Mutating a minibinder against an antitoxin Xre/MbcA/ParS-like protein

The target is an antitoxin Xre/MbcA/ParS-like toxin-binding domain-containing protein from Gammaproteobacteria.

Target sequence: MIKLPEELKDLSNSYLGESAWNRFVSNLYSCNATTDELCNIGIPKDMAKAIICKVGPVEHSRRWLGTNIPALSNYKPMEILKNYQDGERVIRAVLMRMP

Starting binder sequence: MKLKEKLVKAILRSAMKQFKEFVKFYIEKGDKERLKKLIINGQLRFKDVFQAEPDVYKEEQQEFWELMKEAKKEL

The predicted pose of the binder on its target:
């Protein structure tokens, strides 16, 4: 895996940790959309639940994963998850801050 | 741990964009019941953010309320 880009370090450093993440995931309301399609492309199940709840149904979530996102310094979420050290921390940190 | 205001605003704007796409999705499907629930839940969730720092998120709040006004026309 490649070193995390400098532009993403503030997000990575803002990550509140595994306990906070697990509480966040456990408090997600039942998003009745299945997580299977996101899991099939390599997204962990807990993160897939969060993405569907915050971004939208699978079609919208897949689009978001492949879109350059301004809040992520115009990186793609899937690129961050697959290619960079601490990429999971970055995506978790953003998801926990979305209303 | 405090995140810079600029980054917090960027995350909020990104969430509002995703919410707008959600609204468009249910309008295109003609699913008024899910659209109504989305509007109610969105207003409640974003309200907490705007009320915490009302002067900081003034522009974002206005954009959000205009989005809600347009979405309600489709009910």
């Amino acid at each position: 895996m490649i070193k995390l880009p400098e532009e993403l370090k503030d997000l990575s450093n803002s990550y509140l940790g595994e306990s906070a993440w697990n509480r966040f995931v456990s408090n997600l309301y039942s998003c009745n959309a299945t997580t299977d399609e996101l899991c099939n492309i390599g997204i962990p199940k807990d993160m897939a639940k969060a993405i569907i709840c915050k971004v939208g149904p699978v079609e919208h979530s897949r689009r978001w994963l492949g879109t350059n996102i301004p809040a992520l310094s115009n990186y793609k979420p899937m690129e961050i998850l697959k290619n960079y050290q601490d990429g999971e921390r970055v995506i978790r940190a953003v998801l926990m801050r979305m209303p | 741990m405090k995140l810079k205001e600029k980054l917090v605003k960027a995350i909020l704007r990104s969430a509002m964009k995703q919410f707008k796409e959600f609204v468009k999705f249910y309008i295109e499907k003609g699913d008024k019941e899910r659209l109504k629930k989305l509007i109610i839940n969105g207003q409640l969730r974003f309200k907490d953010v705007f009320q915490a720092e009302p002067d900081v998120y003034k522009e974002e709040q206005q954009e959000f309320w205009e989005l809600m006004k347009e979405a309600k026309k489709e009910l």

All structures and binding changes here come from computer predictions, not measurements.

The starting binder is the first template, and Ile11→Phe + Glu21→Leu + Arg45→Gly comes out far behind it in the prediction. In the template, Ile11 rests against the target's Arg97 and Arg45 against its Pro99. The variant cannot be placed reliably, so the three effects cannot be separated.

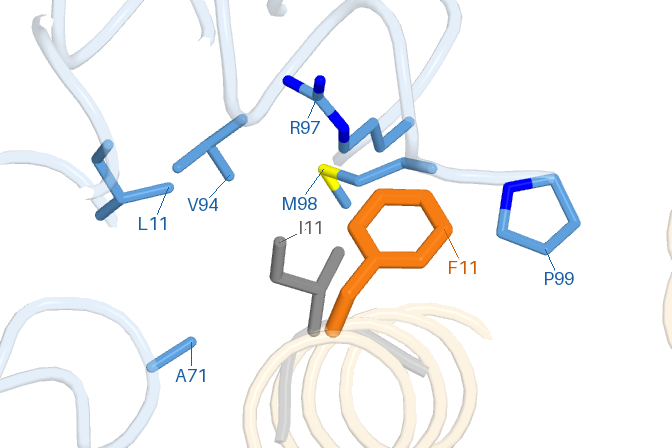
Ile11→Phe overlaid on the template's pose, with the old side chain gray, the new one orange and target residues, including Val94 and Arg97, blue. In every panel, a dashed line is a polar contact in that particular model; only those that persist from model to model count as bonds in the text.

With Glu21→Arg + Arg45→Lys, predicted affinity decreases. Lys45, like the arginine, touches the target's Pro99 and sits near its positive Lys54, while Arg21 finds no lasting partner. The binder's Gln18 and Phe25 lose their packing on the target's Trp64 and His60, which may explain the decline.

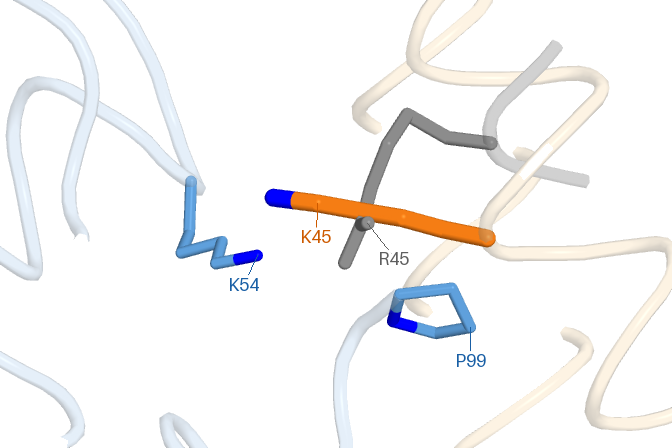
Arg45→Lys beside the target's Lys54 and Pro99.

Leu7→Tyr + Gln18→Ile + Phe46→Ile lowers predicted affinity sharply. Three packing sites change at once, facing the target's Leu11, its Val55 and Trp64, and its Pro99, and no dependable complex emerges to show which matters.

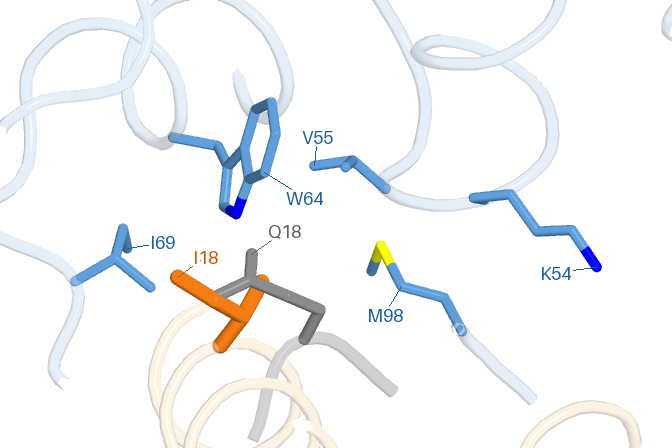
Gln18→Ile near the target's Val55 and Trp64.

Tyr26→Arg + Val49→Ile falls behind in the prediction. The template's Tyr26 only grazes the target's Pro57, while Val49 lies against its Pro99. The variant's placement is uncertain, leaving the cause open.

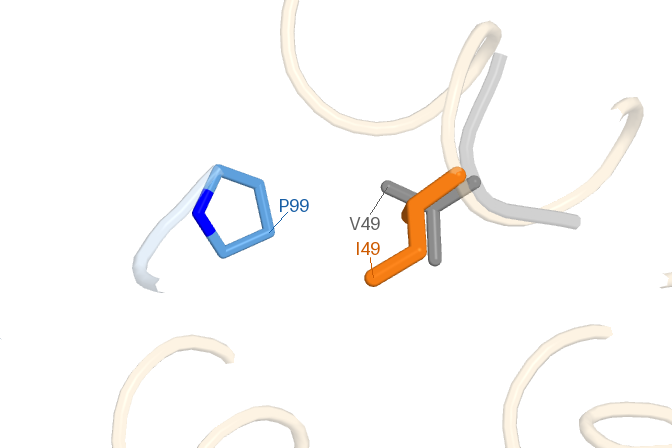
Val49→Ile next to the target's Pro99.

Predicted affinity drops steeply with Ser14→Lys + Phe25→Met + Tyr26→Trp. This step removes the Phe25 ring that lies on the target's Pro57 and His60 and enlarges two lightly touching residues. No convincing binding arrangement results.

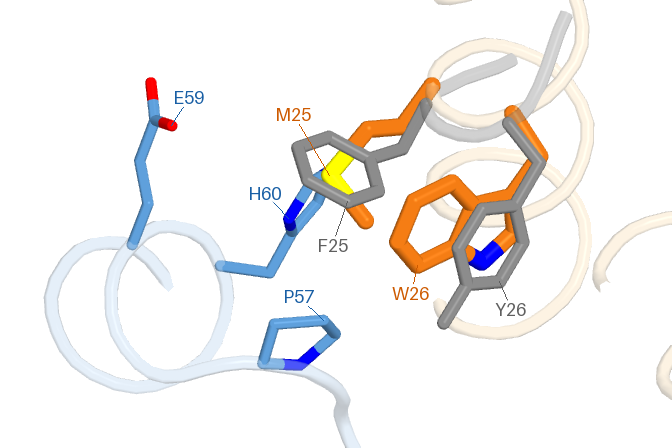
Phe25→Met + Tyr26→Trp overlaid on the template's pose, by the target's Pro57 and His60.

Phe25→Tyr + Phe46→Ile lands far behind in the prediction. Both phenylalanines meet target prolines, Pro57 and Pro99 respectively. Aromatic faces suit proline rings, so disturbing these pairings may be costly, but the modelled complex is too uncertain to confirm it.

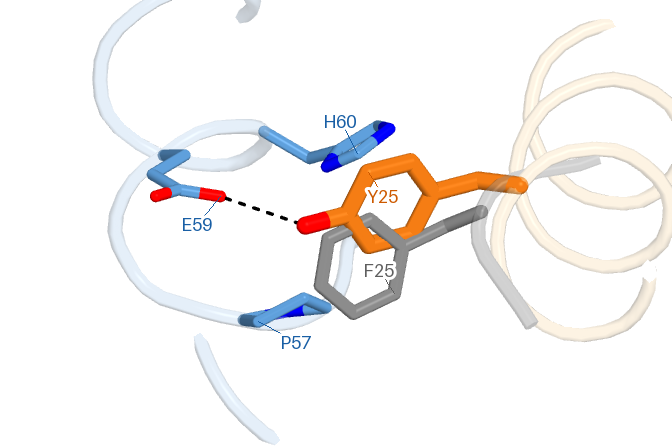
Phe25→Tyr with the target's Pro57, Glu59 and His60.

Ser14→Tyr alone decreases predicted affinity. The small serine brushes the target's Trp64, Ile69 and Ala71, and with tyrosine the binder has no well-defined position. There is probably too little room for a ring.

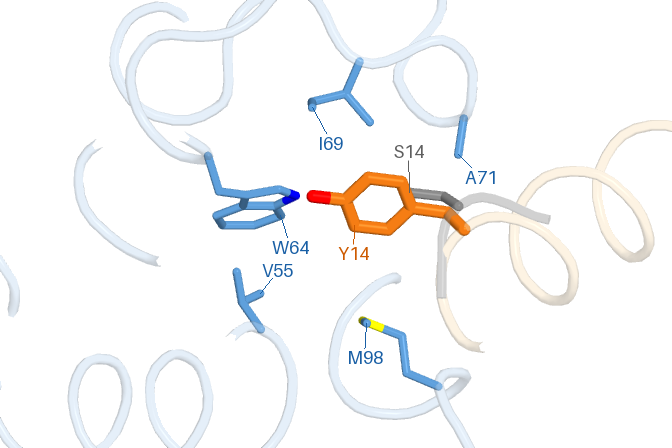
Ser14→Tyr among the target's Trp64, Ile69 and Ala71.

For Ser14→Phe + Tyr26→Gly, the predicted loss is large. Again the binder is not placed reliably, consistent with crowding at position 14, although glycine could also weaken its first helix.

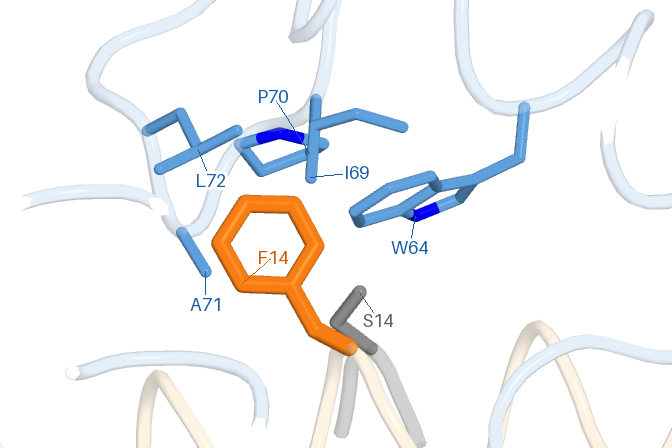
Ser14→Phe overlaid on the template's pose, near the target's Trp64, Ile69 and Ala71.

Ala10→Val + Leu12→Tyr + Glu21→Lys trails the template in the prediction. Val10 reaches the target's Pro70 as well as Ala71, Tyr12 stays on its Pro99, and Lys21 has no stable partner. The binder's Ile11 and Ala15 even gain packing, so the contacts do not explain the loss.

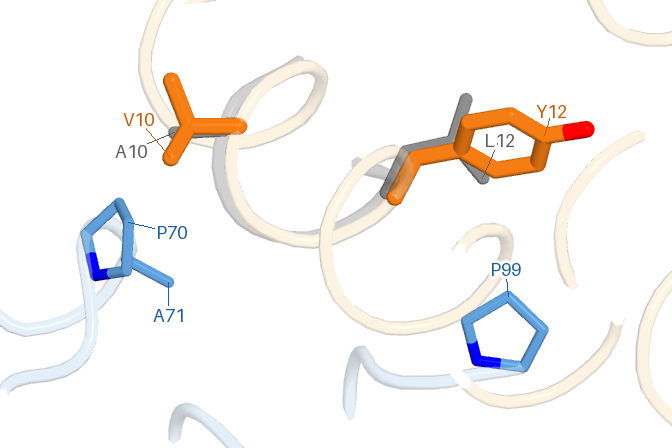
Ala10→Val + Leu12→Tyr with the target's Pro70, Ala71 and Pro99.

Lys4→Arg reduces predicted affinity. The lysine only skims the target's Asp10, whereas arginine forms a salt bridge with it. The decline has no evident cause, but it shows that an added ion pair need not help.

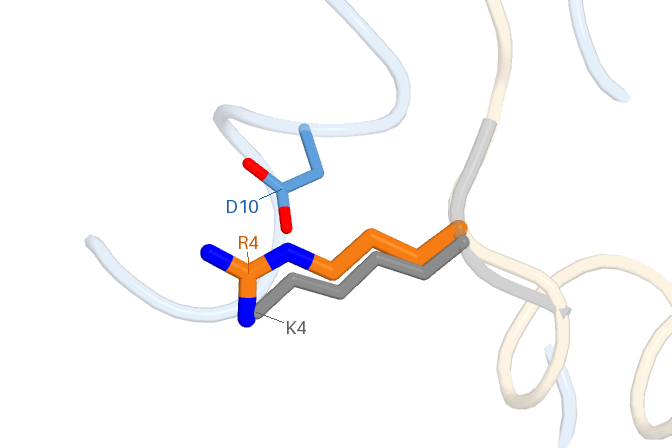
Lys4→Arg beside the target's Asp10.

Met1→Gly + Gln18→Trp + Lys37→Arg comes out ahead in the prediction and becomes the template. Trp18, on the first helix, keeps glutamine's contacts with the target's Val55 and Trp64 and extends to its Arg63, Thr67 and Ile69. The binder's Ile11 also gains the target's Met98. Since Gly1 and Arg37 hardly engage the target, the broad indole ring is the likeliest contributor, though it is not tested alone.

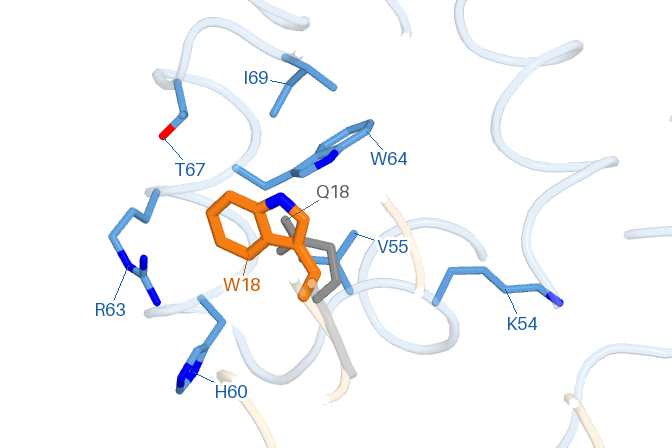
Gln18→Trp among the target's Val55, Arg63, Trp64, Thr67 and Ile69.

With Glu21→Asp + Phe22→Gln, predicted affinity increases, and both mutations are kept. The shorter Asp21 gives up a salt bridge that Glu21 makes in this template with the target's Arg63. Gln22 trades phenylalanine's packing on the target's Val55, Gly56 and Pro57 for a hydrogen bond to the Val55 backbone and contact with His60. The binder's Arg45 also no longer sits near the target's Lys54, which may ease repulsion.

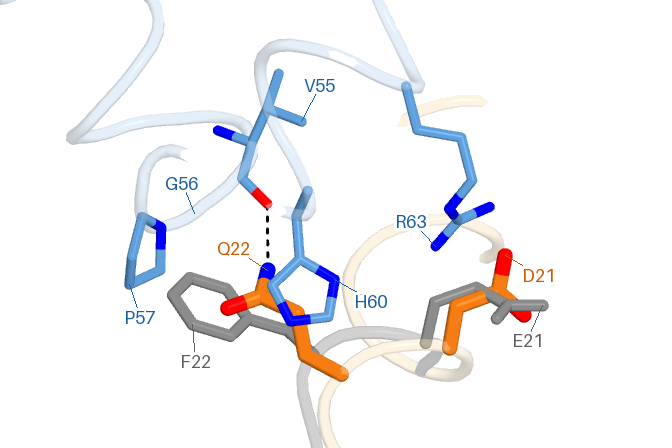
Glu21→Asp + Phe22→Gln near the target's Val55, His60 and Arg63.

Leu7→Lys + Asp48→Phe + Glu53→His raises predicted affinity, giving a new template. Where Leu7 leans on the target's Leu11, Lys7 forms a salt bridge with its Asp10 and a hydrogen bond to its Ala71 backbone. The binder's Ile11 adds contact with the target's Val94. Phe48 loses aspartate's hydrogen bond to the target's Tyr29, and His53 has no regular partner, so the lysine plausibly drives the gain.

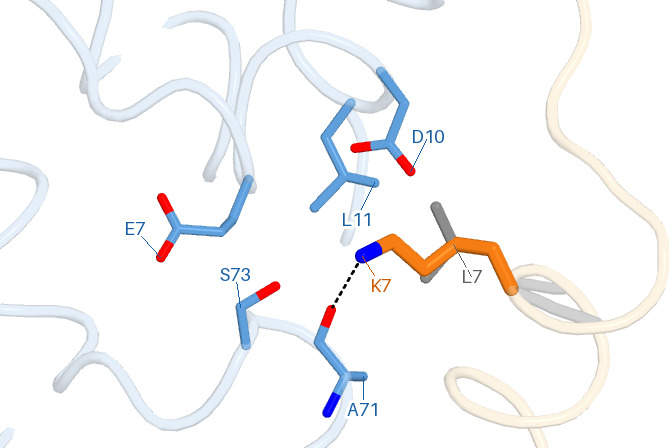
Leu7→Lys with the target's Asp10, Leu11 and Ala71.

Lys7→Leu + Trp18→Arg + Gln62→Lys falls far behind in the prediction. Leu7 returns to the target's Leu11 and forfeits both polar bonds, while Arg18 only brushes the surface that tryptophan covers. The binder's Ile11 and Ala15 also slip off the target's Met98. Position 62 makes no lasting contact either way, which points to the other two mutations.

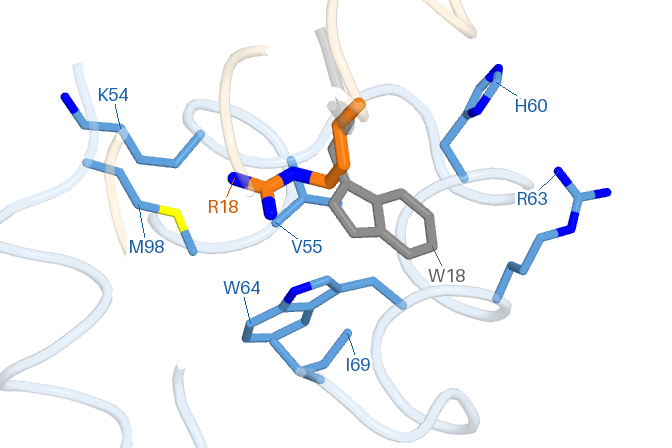
Trp18→Arg near the target's Lys54, Val55, Trp64 and Met98.

Phe25→Met + Arg45→Tyr brings a large decrease in predicted affinity. In the template, Phe25 lies on the target's Glu59 and His60, and Arg45 hydrogen bonds to its Tyr29 and the backbones of its Lys54 and Pro99. Tyrosine is unlikely to reproduce that network, though the variant gives no trustworthy structure to check.

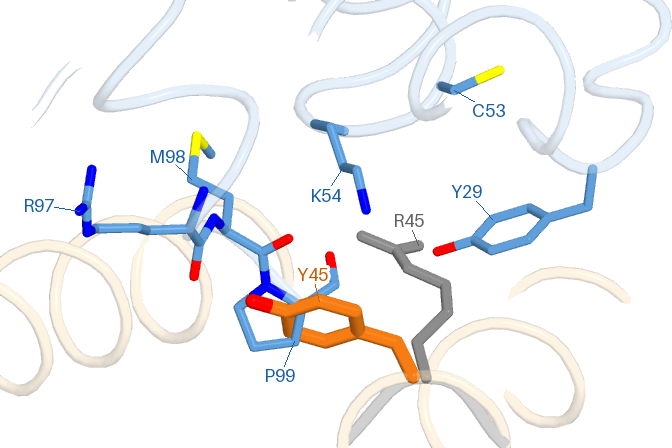
Arg45→Tyr overlaid on the template's pose, by the target's Tyr29, Lys54 and Pro99.

Gln22→Val moves ahead in the prediction and is carried forward. Valine gives up the hydrogen bond to the target's Val55 but packs against both its Pro57 and His60. A compact nonpolar side chain seems to fit well enough to outweigh that bond and the lost packing of the binder's Arg45 on the target's Tyr29.

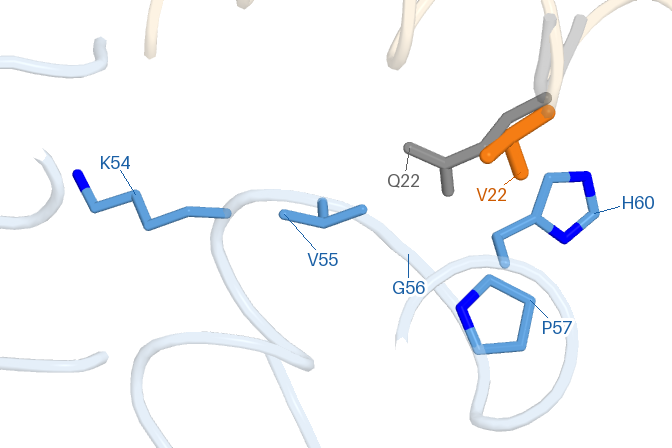
Gln22→Val beside the target's Val55, Pro57 and His60.

Predicted affinity decreases with Trp18→Arg + Phe25→Tyr. Tyr25 preserves contact with the target's His60, but Arg18 holds only its Val55 and Trp64, losing Arg63, Thr67 and Ile69. Reduced coverage is a likely cause, perhaps along with a positive charge near the target's Arg63.

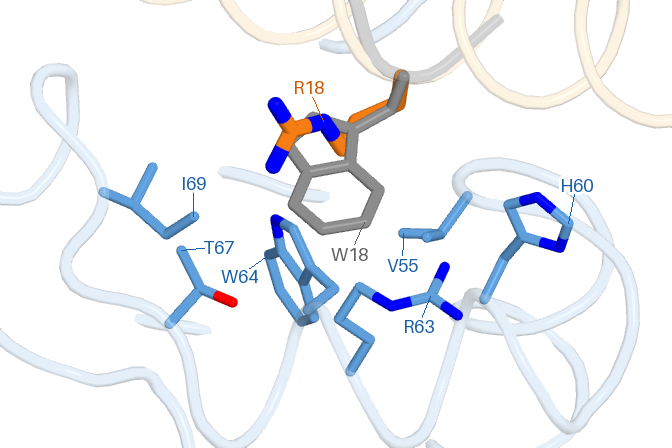
Trp18→Arg among the target's Val55, Arg63, Trp64 and Ile69.

Ala15→Gly leaves predicted affinity about level, and the template keeps alanine. Packing on the target's Met98 fades to a light touch, while the binder's Arg45 gains a hydrogen bond to the target's Cys53 backbone. The two changes may offset each other.

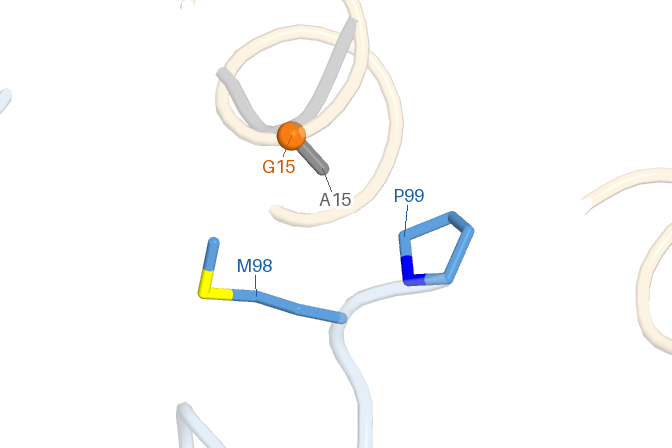
Ala15→Gly next to the target's Met98 and Pro99.

Arg45→Ser comes out far behind in the prediction. Serine still touches the target's Pro99 but loses the hydrogen bond to its backbone, and the binder's Ile11 loses the target's Val94 and Met98. Arginine's reach and hydrogen bonding appear to help seat the wider interface.

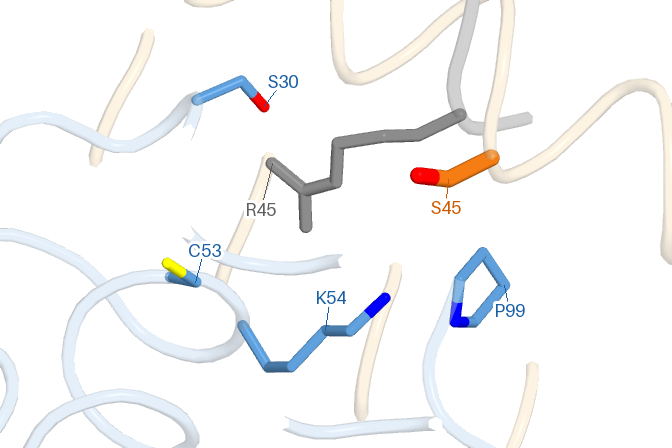
Arg45→Ser with the target's Cys53, Lys54 and Pro99.

The best design is the template produced by Gln22→Val, far ahead of the start in the prediction. Overall it carries Met1→Gly + Leu7→Lys + Gln18→Trp + Glu21→Asp + Phe22→Val + Lys37→Arg + Asp48→Phe + Glu53→His.

Final binder sequence: GKLKEKKVKAILRSAMKWFKDVVKFYIEKGDKERLKRLIINGQLRFKFVFQAHPDVYKEEQQEFWELMKEAKKEL

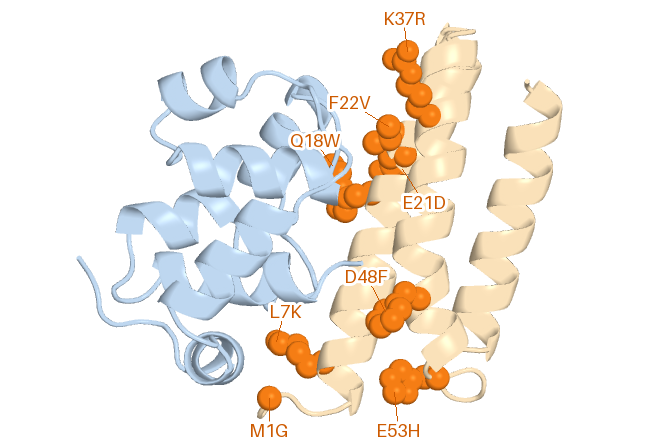
The final complex, with the target pale blue, the binder pale orange and side chains that differ from the start as orange spheres.

The predictions favor a largely nonpolar face along the binder's first helix. A broad aromatic at position 18 covers the target's patch around Val55 and Trp64, a compact valine at 22 meets its Pro57 and His60, and Phe25 adds to the His60 contact. The binder's Ile11 lies on the target's Val94, Arg97 and Met98, while its Leu12, together with Phe46 and Val49 from the second helix, surrounds the target's Pro99.

They also favor long, positive side chains at two binder sites: lysine at 7, reaching the target's Asp10 and Ala71 backbone, and arginine at 45, bonding to its Pro99 backbone. Single mutations support Val22 and Arg45, whereas the case for Lys7 and Trp18 rests on combined steps. The predictions argue against bulk at position 14 and against replacing Arg45. Less directly, they disfavor arginine at 18 and changes to Phe25 or Phe46.